Q: What is the target, and where does the binder sit on it?

A: The target is a bacterial YD repeat protein, possibly a single domain of it. The binder, a nanobody, is modelled against a mostly helical site. Structures and effects on binding alike are computed, not measured, with each verdict reflecting how favorable the predicted interface looks.

Q: These are the starting sequences.

Target: MGPYGKVGGYYPYAKKAFEGNINYDPKKGFAISEEFMLRNEIDHYKITAAQRKLFGELYKSGRPNTLQEHTRIAVEALKAGGATEQQARDIVAKALQQLRKDKVLAPTNIPWYNKNKN

Nanobody: EVQLLESGGGEVQPGGSLRLSCAASGFTFDIRASSWYRQAPGKQREWVSTINRGGNILYAESVKGRFTISRDNAKNTLYLQMSSLRAEDTAVYYCAKLRPRRRNPGTLVPSWGQGTLVTVKP

Modelled complex:
Amino acid sequence: MGPYGKVGGYYPYAKKAFEGNINYDPKKGFAISEEFMLRNEIDHYKITAAQRKLFGELYKSGRPNTLQEHTRIAVEALKAGGATEQQARDIVAKALQQLRKDKVLAPTNIPWYNKNKN
Amino acid sequence: EVQLLESGGGEVQPGGSLRLSCAASGFTFDIRASSWYRQAPGKQREWVSTINRGGNILYAESVKGRFTISRDNAKNTLYLQMSSLRAEDTAVYYCAKLRPRRRNPGTLVPSWGQGTLVTVKP
């Protein structure tokens, strides 16, 4: 688990969520490796499916697109992939710490459901 | 506790093959994943391959297609079949077995073997 450029893998906070934030560099973002997921029996595809569903629910709800909502979604998606509650919280805490260190304080998009989706 | 003993290292010519073994003894019931790592002189330890409890396997790109990880659960032994060996494969190879921490079962903790040296001669 470490910077994306080193490990290659899954981002707990979807990269697309922050593309408009000038402080955001996806290469600095916290990611978990495929090996970490394999050894912990966490299913990458189930995580992605849950993220899409949960971001769809956020989009349809009309609630504000906040970092708090993205944090909740990150935890729930990891759990849907098979992470324990404690694993999900620990992983997301590390990812959030990196975002706050880089002063990335708010998302700019809802992945899959923003008019700028590409 | 788990004790790990690697074997099968040695000298080999480029293009040659070796099979490494890692015999595990002690309490092995809750091993979630087994891995091979290697460390060349002057370099950091690098991950080579992992097999998880369910039998799913992943390889580092540098060894994919040349190395095969396998295990024999009845013998509590992990294997690494290495083929098409190159000079850059020269390293001490380590076996690791990962199990849940007692106080925090969501965290996996490695047990390490002592290593076995593989030398690929010019």

What touches what?

A: Numbering runs sequentially along each chain, with no antibody scheme. The nanobody's CDR2 loop and framework Trp47 cover target Glu34, Glu35, Leu38 and the loop residue Glu41. CDR1 meets target Arg39, while CDR3 reaches Arg39, Asn40 and Gln87. Each candidate is made from and compared with the reference, the best design so far.

Q: What happens with Asn52 to Trp, in CDR2?

A: It is expected to reduce affinity. Asn52 rests against target Leu38 and hydrogen-bonds to its backbone, whereas the candidate has no reliable placement. The bulky indole probably cannot reproduce the small amide's bond.

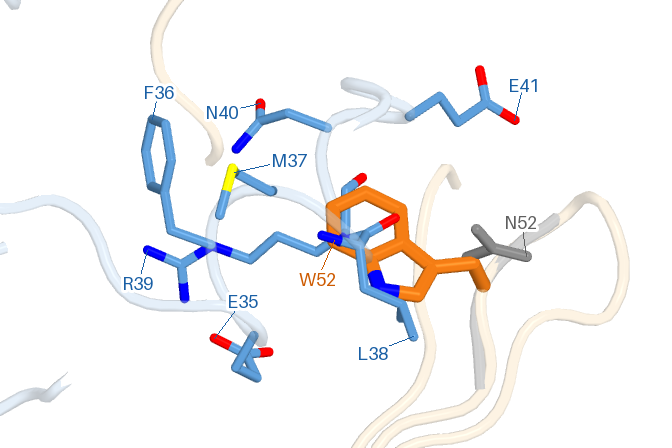
Asn52 to Trp is overlaid on the reference pose near target Leu38, with the old side chain gray, the new one orange and target residues blue. The close-ups each come from a single predicted structure, whose polar contacts are dashed; the text goes by what most predictions agree on, which may be fewer bonds.

Q: And Gly106 to Ser, in CDR3?

A: This mutation is expected to enhance affinity, and the candidate becomes the reference. Serine keeps glycine's backbone hydrogen bond to target Gln87 and adds packing against Gln86 and Gln87. A small polar side chain seems to suit these glutamines.

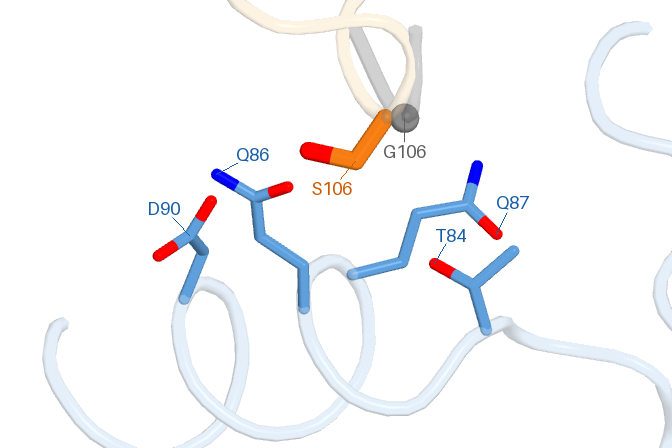
Gly106 to Ser is shown beside target Gln86, Gln87 and Asp90.

Q: What about Asn52 to Gly with Ser106 to Tyr?

A: The pair is expected to reduce affinity sharply, and no dependable pose emerges. Glycine lacks the amide that bonds to target Leu38, and tyrosine may crowd target Gln86 and Gln87. Their effects cannot be separated.

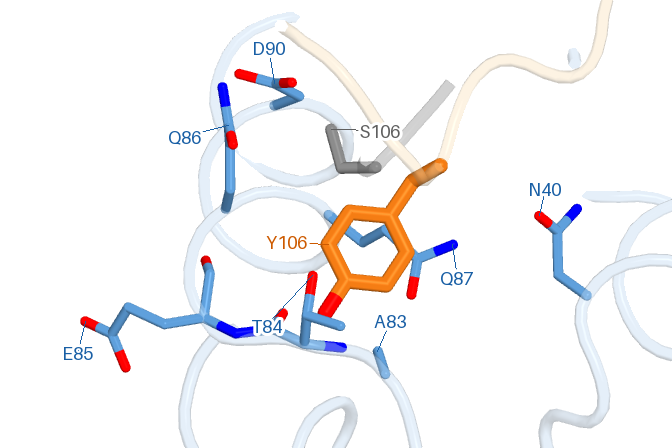
Ser106 to Tyr is overlaid on the reference pose near target Gln86, Gln87 and Asp90.

Q: How does Arg53 to Lys, in CDR2, fare?

A: It is expected to reduce affinity greatly. Arg53 lies against target Glu41 and forms a salt bridge with it; with lysine, the nanobody's position becomes uncertain. Since the charge is preserved, arginine's reach and flat guanidinium group probably matter.

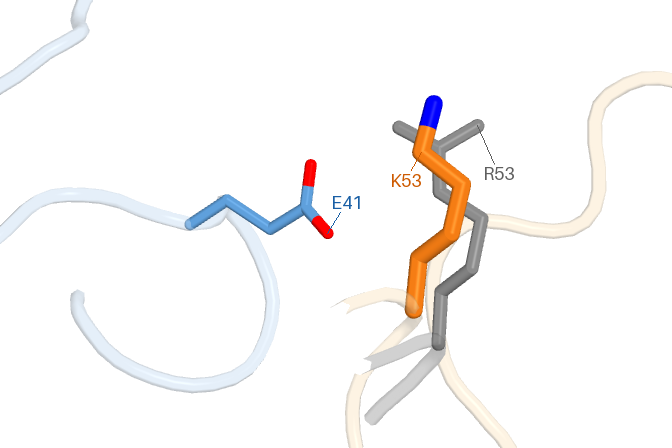
Arg53 to Lys is shown with target Glu41.

Q: What of Asn104 to Asp plus Ser106 to Gly, both in CDR3?

A: Together they are expected to reduce affinity, and the pose is unresolved. Glycine gives up serine's packing on target Gln86 and Gln87, undoing the earlier gain. Asn104 only grazes target Gln86 and Asp90, but an aspartate there might repel the latter.

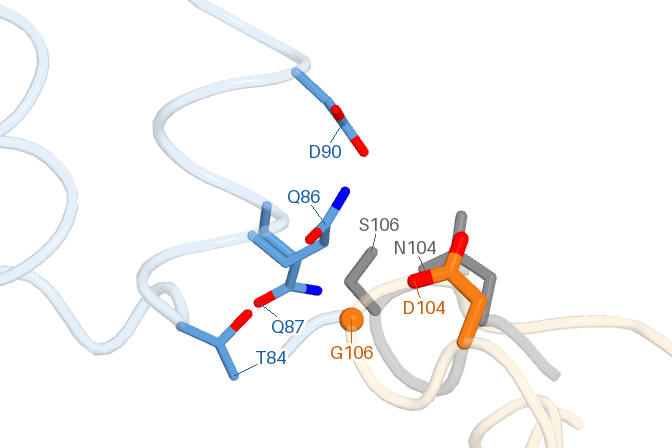
Ser106 to Gly and Asn104 to Asp appear near target Gln86, Gln87 and Asp90.

Q: And Asn56 to Leu with Ile57 to Pro, in CDR2?

A: These are expected to reduce affinity substantially. In the reference, Asn56 leans on target Leu38 and Ile57 just brushes it. The candidate cannot be placed with confidence; proline may distort the backbone, though leucine could contribute too.

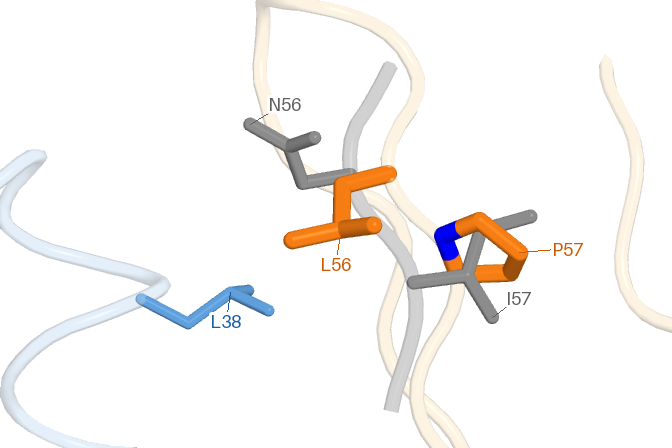
Asn56 to Leu and Ile57 to Pro are superimposed on the reference pose by target Leu38.

Q: What comes of Gly54 to Arg in CDR2, with Arg101 to Ser in CDR3?

A: The combination is expected to enhance affinity, so both mutations join Ser106 in the reference. Gly54 hardly reaches target Glu41, while Arg54 packs against it and makes a salt bridge. Position 101 has no lasting target contact before or after. The new charge pairing is the likelier explanation, but neither mutation appears alone.

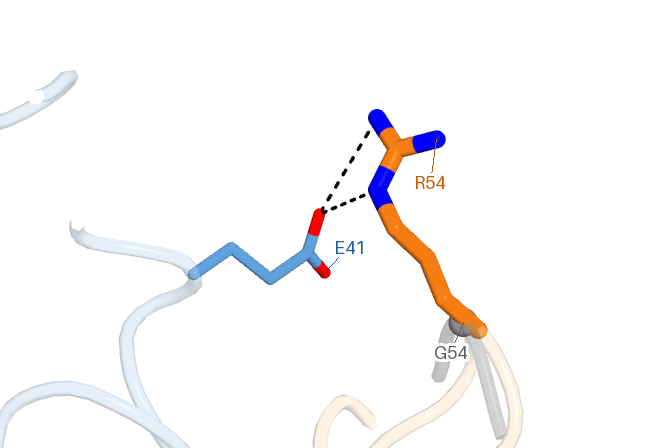
Gly54 to Arg is shown with target Glu41.

Q: What does Ala33 to Ser do, in CDR1?

A: It is expected to reduce affinity steeply. Ala33 sits against target Arg39, and the serine version has no trustworthy pose. A hydroxyl may be costly to bury there without a hydrogen-bond partner, though the contacts do not explain so large an effect.

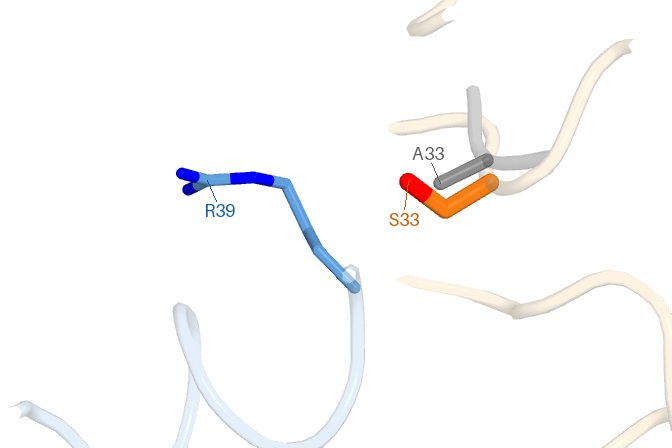
Ala33 to Ser appears beside target Arg39.

Q: How about Thr50 to Gly and Asn56 to Leu, in CDR2?

A: They are expected to reduce affinity by a wide margin. Thr50 hydrogen-bonds to target Glu35 and packs against Glu35 and Leu38, and Asn56 also rests on Leu38. Their replacements merely skim that leucine.

The nanobody shifts as well. Its Tyr37 gains packing and a hydrogen bond with target Glu35, and its Leu58 trades target Glu34 for Leu38. Meanwhile, Asn52 loses its bond to the target backbone, and Arg54 stops packing against target Glu41. The new contacts apparently fail to compensate.

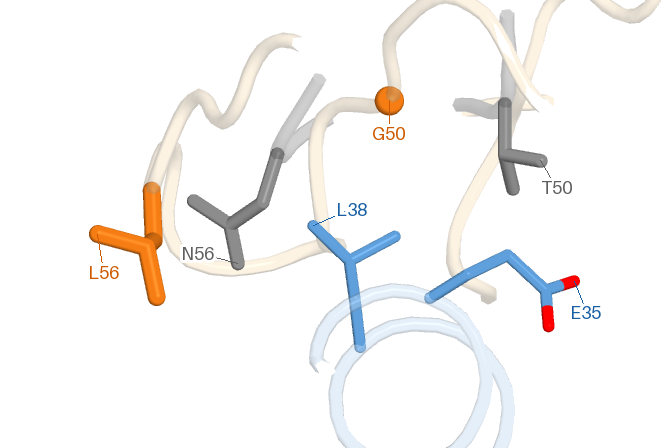
Thr50 to Gly and Asn56 to Leu are shown with target Glu35 and Leu38.

Q: And Thr50 to Asp with Ser106 to Ile?

A: This pairing is expected to reduce affinity severely, with no clear pose. Aspartate puts a negative charge where threonine bonds to target Glu35, which suggests repulsion. Branched isoleucine may also fit poorly where serine meets target Gln86 and Gln87.

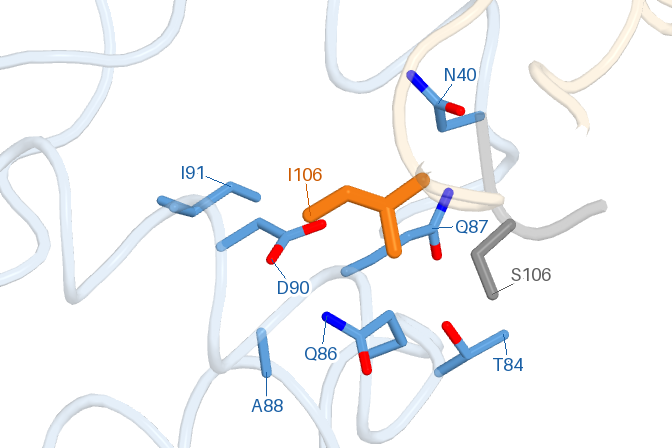
Ser106 to Ile is laid onto the reference pose near target Gln86, Gln87 and Asp90.

Q: What follows from Arg53 to Ser with Asn56 to Met?

A: The two are expected to reduce affinity greatly, and the binding geometry is uncertain. Short, neutral serine cannot replace the salt bridge to target Glu41. Whether methionine helps or hurts beside target Leu38 is unknown.

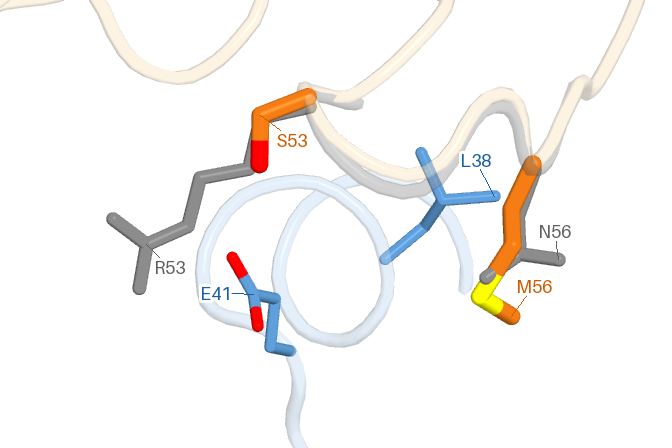
Arg53 to Ser and Asn56 to Met are overlaid on the reference pose by target Leu38 and Glu41.

Q: In CDR3, what about Leu98 to Lys with Leu108 to Val?

A: These mutations are expected to reduce affinity sharply, leaving no convincing placement. Both leucines pack against target Arg39, and Leu108 also meets Asn40. Lysine may be repelled by the arginine, while valine may fall short of that surface.

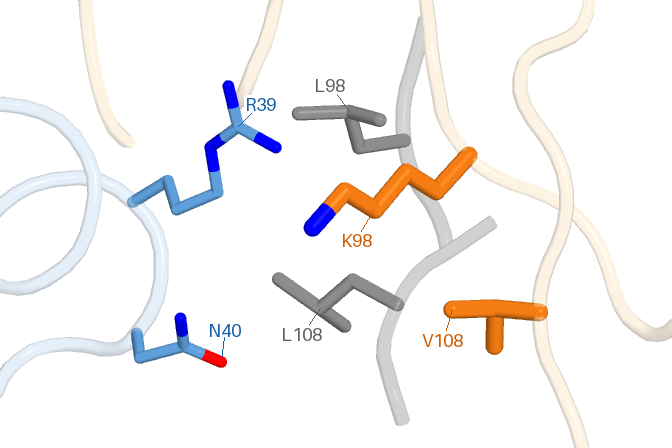
Leu98 to Lys and Leu108 to Val are superimposed on the reference pose near target Arg39 and Asn40.

Q: What does Arg53 to Gly do?

A: On its own, it is expected to reduce affinity heavily. The side chain that pairs with target Glu41 is gone, and the pose is in doubt. The neighboring Arg54 apparently cannot stand in for it.

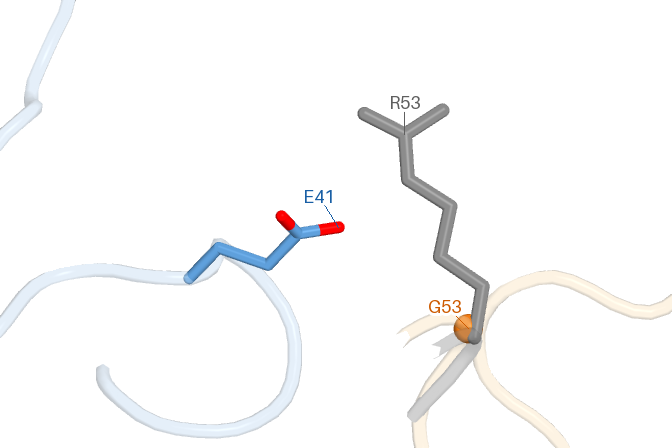
Arg53 to Gly is laid onto the reference pose beside target Glu41.

Q: And Leu108 to Ala?

A: That mutation is expected to reduce affinity substantially, and the complex has no settled arrangement. A methyl group probably cannot cover target Arg39 and Asn40 as leucine does. Even polar residues offer carbon surfaces for packing.

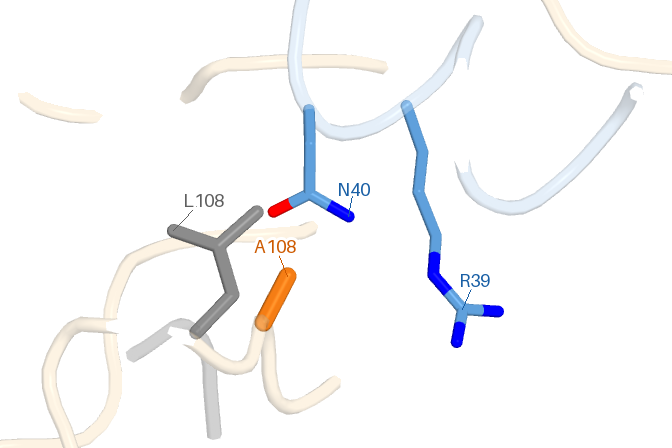
Leu108 to Ala is shown with target Arg39 and Asn40.

Q: How does Arg53 to His with Asn56 to Arg compare?

A: It is expected to reduce affinity severely, with no reliable pose. Histidine is shorter and mostly neutral, so it is probably a poor partner for target Glu41. Arginine at position 56, by target Leu38, does not rescue the candidate, and its own effect is unclear.

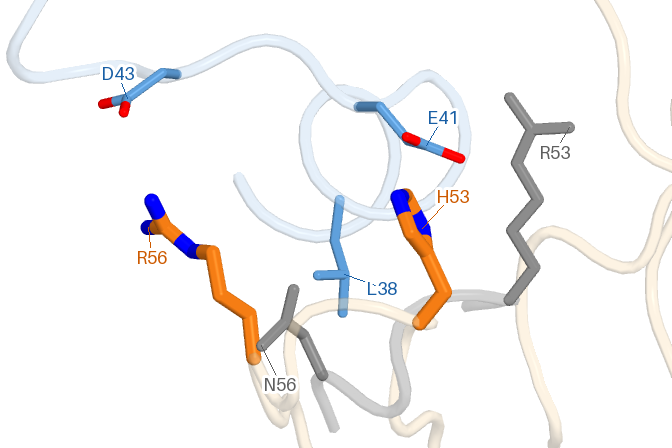
Arg53 to His and Asn56 to Arg appear with target Leu38, Glu41 and Asp43.

Q: What about Asn56 to Gln with Leu98 to Trp?

A: Together they are expected to enhance affinity, making this the new reference. Gln56 still rests on target Leu38, and Trp98 on target Arg39. Glutamine adds reach while keeping an amide, and an indole could offer arginine a broad face for a cation-pi interaction. Both ideas are inferences, and neither mutation can take sole credit.

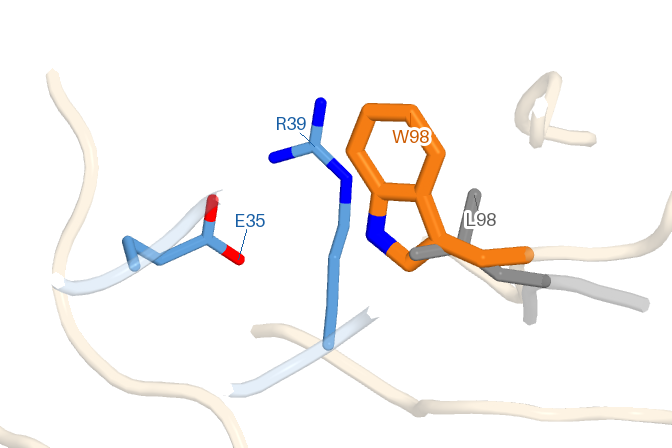
Leu98 to Trp is shown near target Glu35 and Arg39.

Q: Which design comes out best overall?

A: That candidate does, with a confidently modelled interface. It carries Gly54 to Arg, Asn56 to Gln, Leu98 to Trp, Arg101 to Ser and Gly106 to Ser, which together are expected to enhance affinity greatly over the start. In this complex, its Asn104 and Ser106 also hydrogen-bond to target Asp90.

Its sequence is: EVQLLESGGGEVQPGGSLRLSCAASGFTFDIRASSWYRQAPGKQREWVSTINRRGQILYAESVKGRFTISRDNAKNTLYLQMSSLRAEDTAVYYCAKWRPSRRNPSTLVPSWGQGTLVTVKP

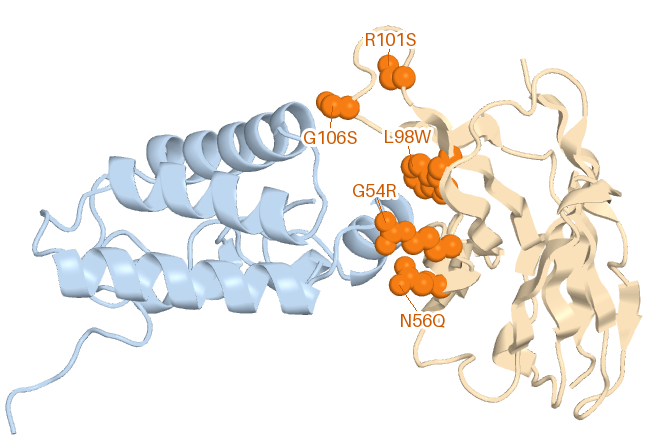
The whole final complex shows the target in pale blue and the nanobody in pale orange, with side chains that differ from the start as orange spheres.

Q: So what does this target want from a binder?

A: At target Glu41, the predictions favor arginine at binder position 53, with Arg54 alongside. Around target Glu34, Glu35 and Leu38, they favor small hydrogen-bonding side chains, Thr50 and Asn52, amid packing from Trp47, Gln56 and Leu58. Target Arg39 is best surrounded by largely nonpolar groups: small Ala33, full-length Leu108 and Trp98, whose support is shared with Gln56. Near target Gln86, Gln87 and Asp90, the neutral, polar Ser106 and Asn104 are preferred.

The predictions argue against replacing Arg53, even with lysine, and against serine at 33, tryptophan at 52 or shortening Leu108. Paired mutations suggest, less firmly, avoiding like charges opposite the target at binder positions 50, 98 and 104, glycine at 50 or 52, proline at 57 and bulk at 106.